Client: The target is a bacterial glyoxalase/bleomycin resistance protein/dioxygenase: MPIHPKTSGLSHVALRVTDFERTKAFYGGLLGFPLAFELPDLIGYRVGDVHIGFKLAQPADPTNRTFTPFNVGLDHLAIRCDDEAELRRVAEALQAAGVENTGIKTDTVEPKQYVAFKDPDRISWEFYMA

The starting antibody Fv, numbered sequentially along each chain, is: VH: QVQLQESGPGLVAPSQSLSITCTVSGFSLAIFDINWVRQPPGKGLEWLGMISASGSTTYNSALKSRLSISKDNSKSQVFLKMNSLHTDDTARYYCARERFSGGFYWGQGTTLTVSS VL: DIVLTQSPASLSASVGETVTITCRASGNIDNELAWYQQKQGKSPQLLVYSDFTLADGVPSRFSGSGSGTQYSLKINSLQPEDFGSYYCQHDYELPWTFGGGTKLEIK

This is the structural model for those sequences.
Amino acid sequence: MPIHPKTSGLSHVALRVTDFERTKAFYGGLLGFPLAFELPDLIGYRVGDVHIGFKLAQPADPTNRTFTPFNVGLDHLAIRCDDEAELRRVAEALQAAGVENTGIKTDTVEPKQYVAFKDPDRISWEFYMA
Amino acid sequence: QVQLQESGPGLVAPSQSLSITCTVSGFSLAIFDINWVRQPPGKGLEWLGMISASGSTTYNSALKSRLSISKDNSKSQVFLKMNSLHTDDTARYYCARERFSGGFYWGQGTTLTVSS
Amino acid sequence: DIVLTQSPASLSASVGETVTITCRASGNIDNELAWYQQKQGKSPQLLVYSDFTLADGVPSRFSGSGSGTQYSLKINSLQPEDFGSYYCQHDYELPWTFGGGTKLEIK
């Protein structure tokens, strides 16, 4: 008999990055997400109802800087986008800021549009139609 | 549009110092890392070092004692300095921006000749 | 430091042939390898990047492959504009390093 927990969705995600100043410039400065908190070893941003937390990679060696979707673990994260015009605007803004991206694609599993890109640590993201 | 442009002295005497400026546009130096690479005439590419978005530097260990990389984010400029030049330092010098997806965007490069 | 050993150092081939250039890494680089083409007097131009992804505007006759420490660039149906030098570069961990290059000459 399954547990069937009563939940209201994800509360937060925590990611490991190499450089908090670069992470803040990308998520706060470029993407414009509101800062939720900032501590010496943890920073957080609000994305809708979810917080995205950032911790420094361990070991903190600069050579530990490569995310790959091919290791066991996280492949990517997707942020819900409610409006096709907004998705188009965001894709264009990423391009104008020099951030490599797929342009708008259609998902073959669910025929919803998205744009994929990476953050400065190569963590894979999508903006994905609701 | 991502662009990088190097400017340097062209000709420098041995034992002097090199200073090259990389001016960038279409992206923020607060977000992206910049690398320096050189190529002697008829030879391959040699990585010299990098400056991260946050200002941390890493250098080619064989050249580390002679190299200094700095930047000014507000001017969109990155600076390469190399001391104690000798004729073997004659090369085309590139600045390059790391792509988050992999590989570099390259400047067109500037040629340095070290000669009396 | 990860050392990239590129071979051959030079290669002559005819238009229409298929050529393969290899790049061997001294340690695992998890497909974090770029390939560049460089024409004489020009800056390097990205051909292939992470996970053998073809850069925008690069003809489909170019392809990358490999895994772990062994990687290749293949050029099918060689064209006159394909001659020049080719470099591999890893971006797995600092310091970044380049292969020694392959000079491709068209017979």
């Amino acid at each position: 008999m399954p547990i069937h927990p009563k939940t209201s969705g994800l509360s937060h995600v925590a990611l490991r990055v190499t450089d908090f100043e670069r992470t803040k410039a990308f998520y706060g400065g470029l993407l414009g997400f509101p800062l939720a908190f900032e501590l010496p070893d943890l920073i957080g941003y609000r994305v809708g109802d979810v917080h995205i937390g950032f911790k420094l990679a361990q070991p903190a060696d600069p050579t530990n800087r490569t995310f790959t979707p091919f290791n066991v673990g996280l492949d990517h994260l997707a942020i819900r986008c409610d409006d096709e015009a907004e998705l188009r605007r965001v894709a264009e803004a990423l391009q104008a800021a020099g951030v490599e991206n797929t342009g708008i694609k259609t998902d073959t599993v669910e025929p919803k549009q998205y744009v994929a890109f990476k953050d400065p640590d190569r963590i894979s993201w999508e903006f994905y139609m609701a | 549009q991502v662009q990088l442009q190097e400017s340097g002295p062209g000709l420098v005497a041995p034992s002097q110092s090199l200073s090259i400026t990389c001016t960038v546009s279409g992206f923020s130096l607060a977000i992206f890392d910049i690398n320096w690479v050189r190529q002697p005439p008829g030879k391959g590419l040699e990585w010299l070092g990098m400056i991260s978005a946050s200002g941390s530097t890493t250098y080619n260990s064989a050249l580390k004692s002679r190299l200094s990389i700095s930047k000014d984010n507000s001017k969109s400029q990155v600076f390469l300095k190399m001391n104690s030049l000798h004729t073997d330092d004659t090369a085309r010098y590139y600045c390059a921006r790391e792509r988050f997806s992999g590989g570099f965007y390259w400047g067109q490069g500037t040629t340095l000749t070290v000669s009396s | 430091d990860i050392v990239l050993t590129q071979s051959p150092a030079s290669l002559s081939a005819s238009v229409g042939e298929t050529v393969t250039i290899t790049c061997r890494a001294s340690g695992n680089i998890d497909n974090e390898l770029a390939w560049y083409q460089q024409k004489q007097g020009k800056s390097p131009q990205l051909l292939v990047y992470s996970d053998f992804t073809l850069a925008d505007g690069v003809p489909s006759r170019f392809s990358g492959s490999g895994s772990g420490t062994q990687y290749s660039l293949k050029i099918n149906s060689l064209q006159p504009e394909d001659f020049g030098s080719y470099y591999c570069q890893h971006d797995y961990e600092l310091p970044w390093t380049f292969g020694g290059g392959t000079k491709l000459e068209i017979k």

Consultant: Every structure and binding outcome here is computed, not measured.

Client: Is a mutant with I to L at position H:31, S to D at H:54 and R to K at H:99 predicted to strengthen or weaken binding? H: and L: mark the heavy and light chains; target residues have no prefix.

Consultant: Predicted to weaken it greatly. H:S54 hydrogen-bonds to D19, whereas aspartate puts a negative charge beside that acid. H:L31 still meets the target's helix, and H:K99 still touches E100. Repulsion is the likeliest cause, though no substitution is isolated. The starting design stays.

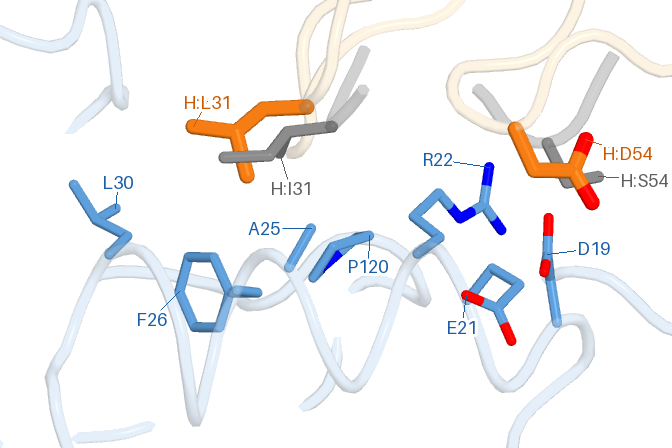
I to L at H:31 and S to D at H:54 near D19, A25 and L30, with old side chains gray, new ones orange and target residues blue. Throughout, dashed lines are the polar contacts of just the one model drawn; the text goes by what most predictions agree on, which may be fewer bonds.

Client: Does R to H at position H:97 strengthen the binder's hold?

Consultant: No, predicted binding gets weaker. This CDR-H3 arginine forms a salt bridge with E100 and hydrogen-bonds to the G98 backbone. Histidine, shorter and mostly uncharged, does neither. H:R99 picks up a bridge to E100, apparently without compensating.

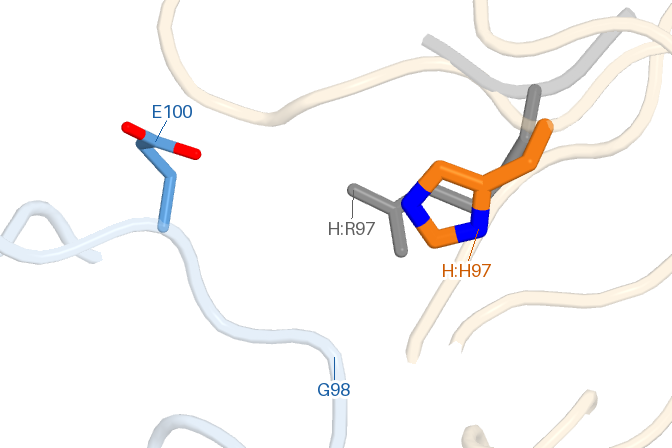
R to H at H:97, with G98 and E100.

Client: Do D to T at position L:30, D to E at L:91 and L to Y at L:94 push affinity up or down?

Consultant: Neither direction, the predictions suggest. Glutamate preserves the L:91 salt bridge with R122, L:30 stays peripheral, and L:94 exchanges contact with T63 for R65. None is kept.

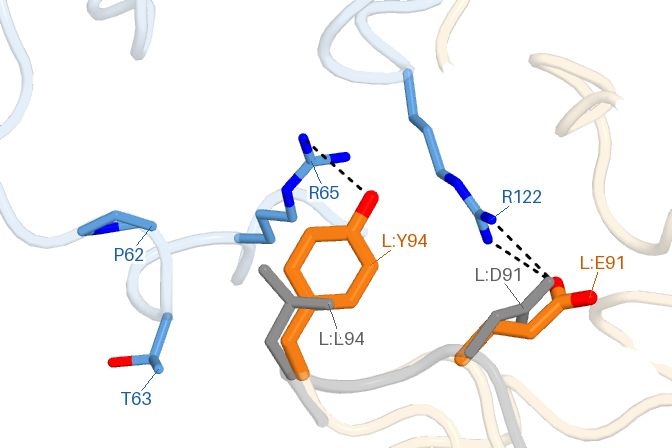
L to Y at L:94 and D to E at L:91, with T63, R65 and R122.

Client: Would T to K at position L:53 be worth keeping?

Consultant: Not especially; computed binding barely changes. Neither residue makes lasting contact with the target from this CDR-L2 position.

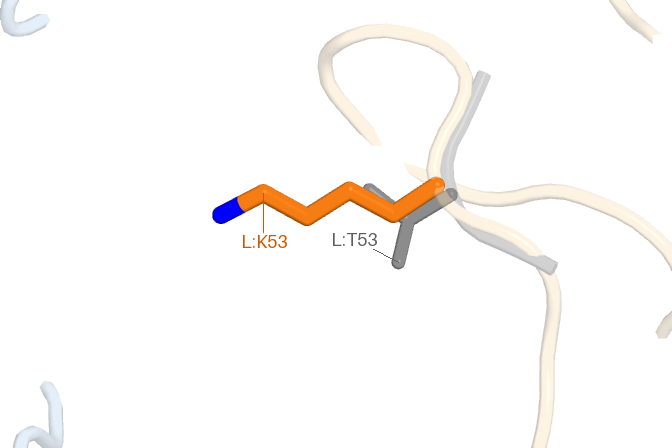
T to K at L:53, with no target residue close enough to draw.

Client: Is a mutant with D to Y at position H:33, F to W at H:100 and Y to R at H:105 an upgrade or a downgrade?

Consultant: A large predicted downgrade. H:33 gains a hydrogen bond to D19 but surrenders its salt bridge with R22. E100 loses its bonds to H:97, H:100 and H:105, gaining one to H:S101. Tryptophan fills the same site as phenylalanine, so the lost polar pairings seem the likelier trouble.

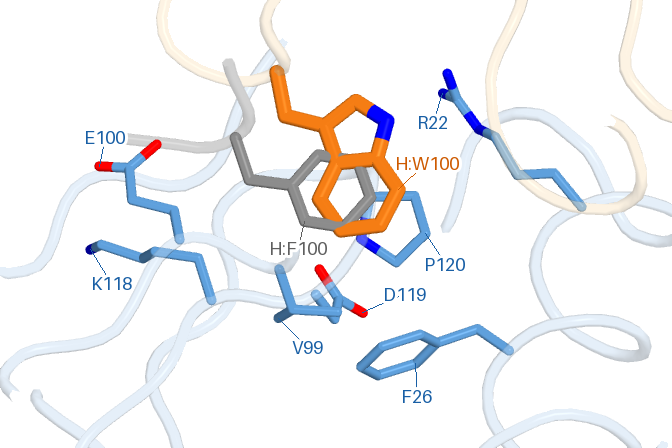
F to W at H:100, among F26, K118, D119 and P120.

Client: Is L to K at position L:94 predicted to strengthen or weaken binding?

Consultant: Predicted to strengthen it, making this the best design so far. The CDR-L3 leucine rests against T63, while lysine sits near the similarly charged R22, which hardly explains a gain. Neighbouring L:D91 adds a backbone hydrogen bond to R122, so the benefit may be indirect.

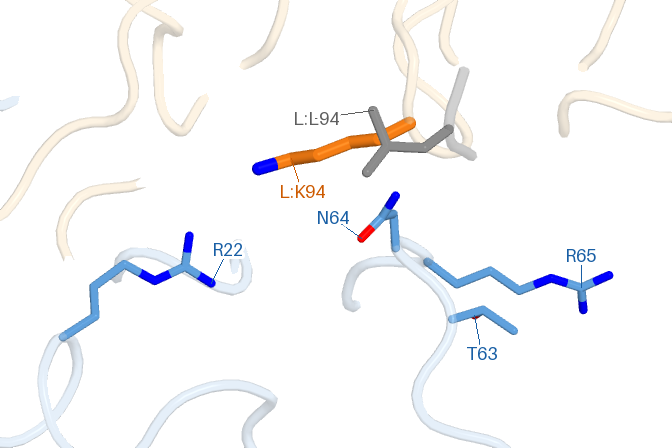
L to K at L:94, near R22, T63 and R65.

Client: With that lysine carried forward, does I to V at position H:31 tighten the hold?

Consultant: No, modelled binding stays roughly where it was. The smaller valine loses F26 but still covers A25 and L30, which seems sufficient. Isoleucine stays.

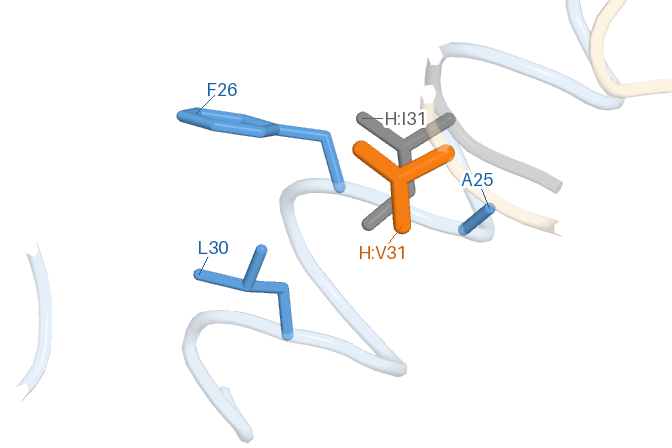
I to V at H:31, beside A25, F26 and L30.

Client: Does F to N at position H:100 move affinity up or down?

Consultant: Neither, by the prediction. Asparagine gives up the ring's contacts with F26 and P120, but retains the backbone hydrogen bonds to E100 and R122 and adds a bond to the K118 backbone. That may offset the lost packing. Phenylalanine remains.

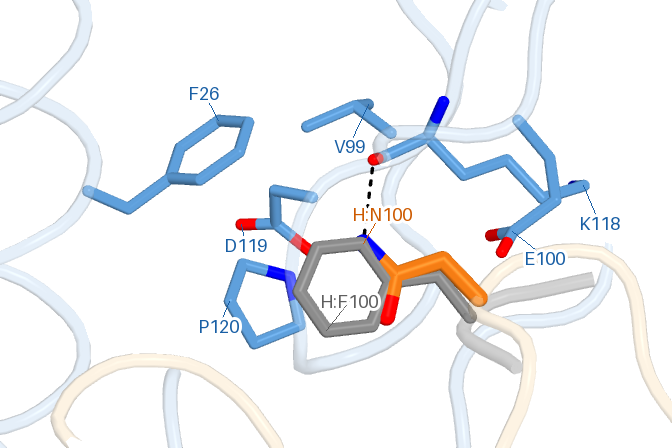
F to N at H:100, with F26, E100, K118 and P120.

Client: Would F to M at position H:32, F to L at H:100 and K to L at L:94 be worth adopting?

Consultant: No, predicted binding declines. Methionine maintains contact with V99, while H:L100 loses F26 and D119. Undoing the favorable lysine at L:94 plausibly contributes, though the effects cannot be separated.

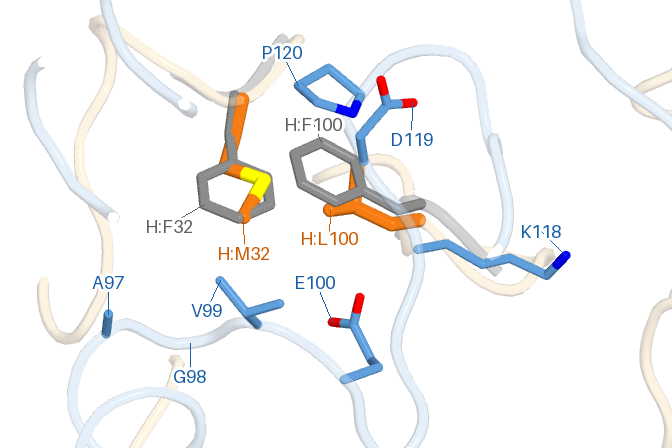
F to L at H:100 and F to M at H:32, near V99, K118 and P120.

Client: Is combining S to L at position H:54, S to M at H:101 and S to N at L:50 an upgrade or a downgrade?

Consultant: A downgrade in computed binding. Leucine replaces the hydrogen bond to D19 with a greasy group against D19 and E21, probably a poor match. Methionine reaches E100, N101, F117 and K118, and L:50 still only grazes R122. The added packing does not rescue the combination.

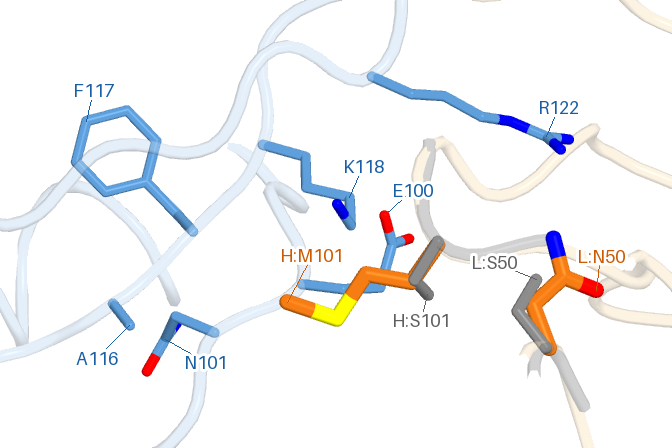
S to M at H:101 and S to N at L:50, with E100, F117, K118 and R122.

Client: Are G to L at position H:26, A to F at H:53 and S to T at H:101 expected to strengthen or weaken binding?

Consultant: Neither; predicted binding stays about the same. H:26 keeps its backbone bond with G98, phenylalanine extends from R22 to E21, and threonine settles against E100. Losses elsewhere, including the H:S54 bond to D19, may cancel these gains. The best design so far is unchanged.

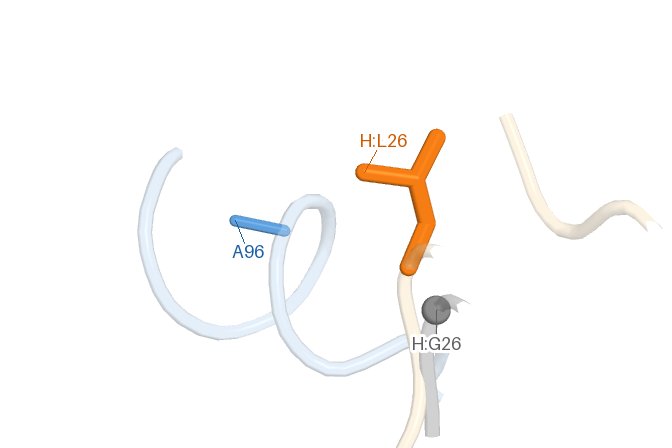
G to L at H:26, beside A96.

Client: Do F to H at position H:32, D to S at H:33 and F to E at H:100 strengthen the grip?

Consultant: No, predicted binding gets much weaker. Packing against V99 and the salt bridge with R22 both disappear. The new glutamate lies near the target's E100, which also loses its bridge to H:R97. Broken charge pairs and repulsion probably act together.

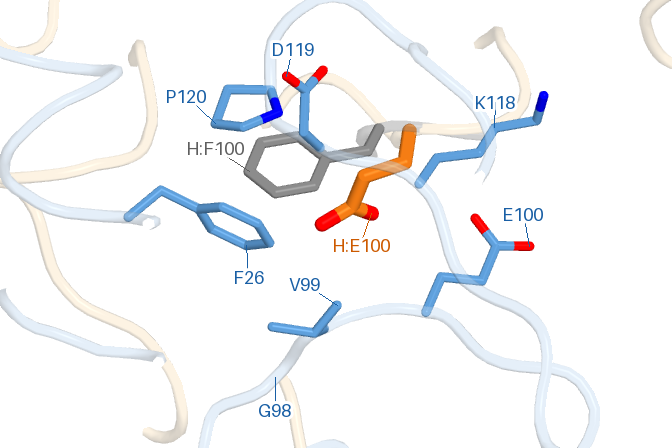
F to E at H:100, near the target's F26, E100 and K118.

Client: Which way do S to R at position H:54, Y to Q at L:92 and K to T at L:94 push affinity?

Consultant: Sharply down, in the prediction. Arginine forms a salt bridge with D19, but glutamine loses tyrosine's hydrogen bond and packing with R65, and the favorable lysine is gone. The light-chain losses may dominate, although arginine's own effect is unknown.

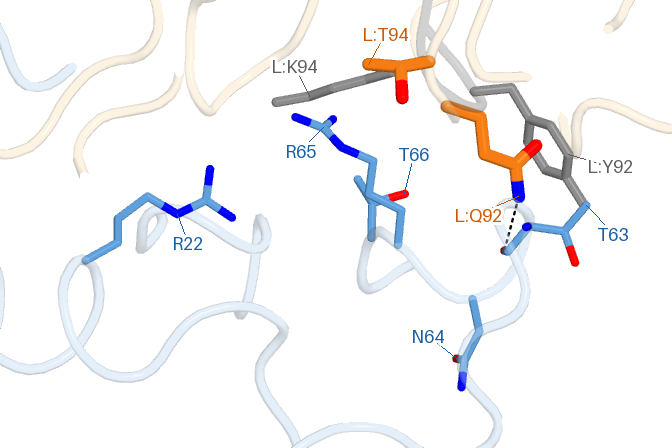
Y to Q at L:92 and K to T at L:94, with T63, R65 and T66.

Client: If A to E at position H:53 were adopted, would it be worth keeping?

Consultant: No, modelled binding declines. Alanine fits against R22. Glutamate keeps that contact and bonds to the R22 backbone, but approaches D19, and H:S54 loses its hydrogen bond there. An acid seems unwelcome beside D19.

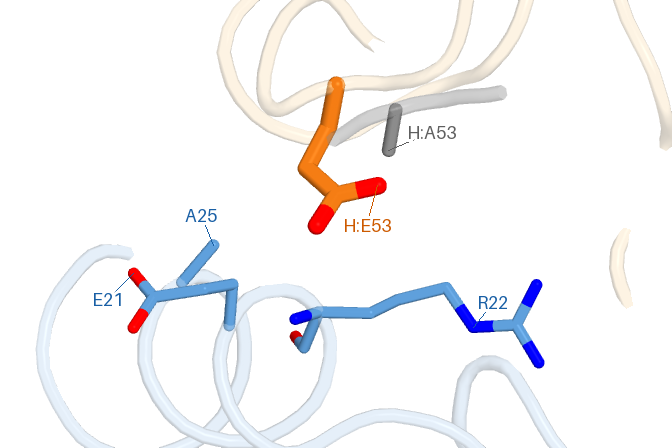
A to E at H:53, next to E21, R22 and A25.

Client: Is F to R at position H:100 an upgrade or a downgrade?

Consultant: A predicted downgrade. Arginine still lies along K118, D119 and P120, but loses F26 and the backbone bond to E100. Since asparagine sheds F26 without penalty, the missing bond or a positive charge near K118 and R122 is the likelier cause.

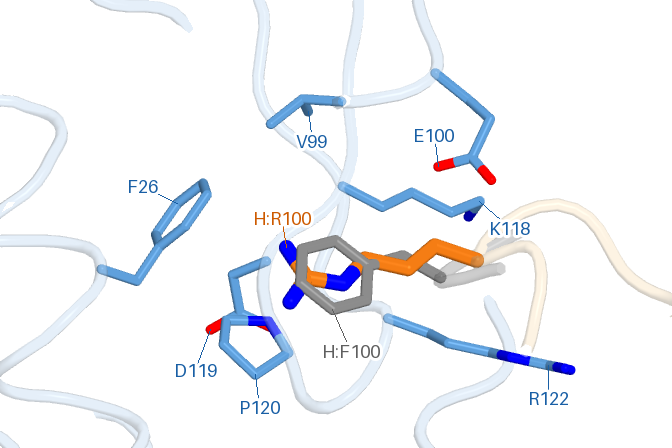
F to R at H:100, among F26, E100, K118 and R122.

Client: Are A to L at position H:30, S to T at H:101 and Y to L at L:92 predicted to strengthen or weaken binding?

Consultant: Predicted to strengthen it, so all are kept. L:92 still lies against R65, trading its hydrogen bond there for a backbone-to-backbone bond with T66. H:T101 meets E100 more closely than serine, H:F100 gains V99, and H:30 remains marginal. No single substitution can take the credit.

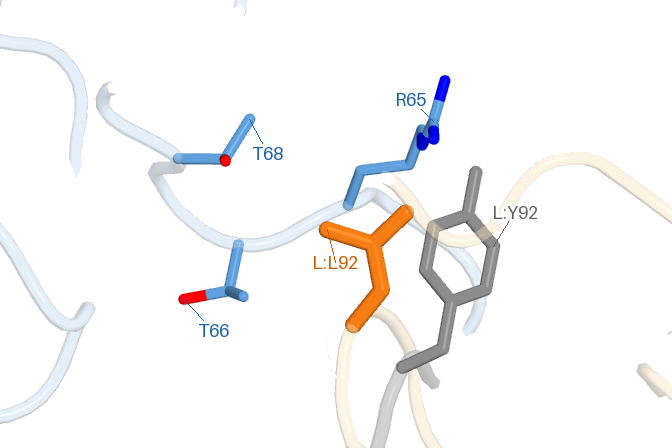
Y to L at L:92, with R65, T66 and T68.

Client: Which design comes out best overall?

Consultant: The one carrying H:L30, H:T101, L:L92 and L:K94. It has a confidently modelled interface and is predicted to bind better than the start: VH: QVQLQESGPGLVAPSQSLSITCTVSGFSLLIFDINWVRQPPGKGLEWLGMISASGSTTYNSALKSRLSISKDNSKSQVFLKMNSLHTDDTARYYCARERFTGGFYWGQGTTLTVSS VL: DIVLTQSPASLSASVGETVTITCRASGNIDNELAWYQQKQGKSPQLLVYSDFTLADGVPSRFSGSGSGTQYSLKINSLQPEDFGSYYCQHDLEKPWTFGGGTKLEIK

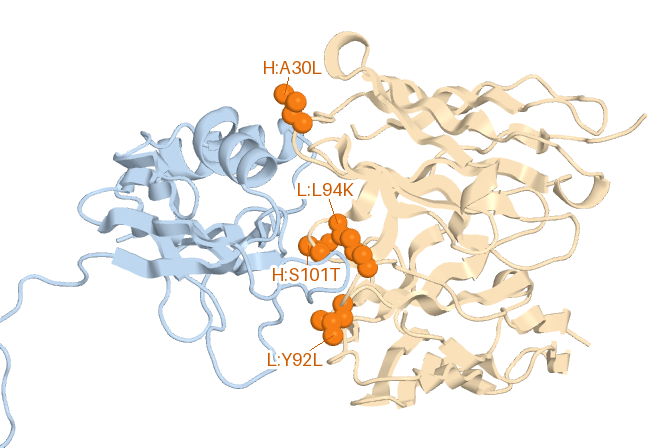
The final complex, with the target pale blue, the binder pale orange and side chains that differ from the start as orange spheres.

Client: What does this target want from a binder?

Consultant: The predictions favor matched charges: arginine at H:97 for E100, aspartate at H:33 for R22, and acids at L:32 and L:91 for R122. Of those, only H:97 is tested alone. They also favor hydrophobic residues at H:31, against A25 and L30, and at H:32, against V99, with a small hydrogen-bonding residue at H:54 facing D19.

H:100 accepts phenylalanine or asparagine, both preserving backbone bonds to E100 and R122. Lysine is favored at L:94 for unclear reasons, while leucines at H:30 and L:92 and threonine at H:101 are supported only as a set.

The predictions argue against acids at H:53 or H:54, charged side chains at H:100, and sacrificing the salt bridges to R22 and E100.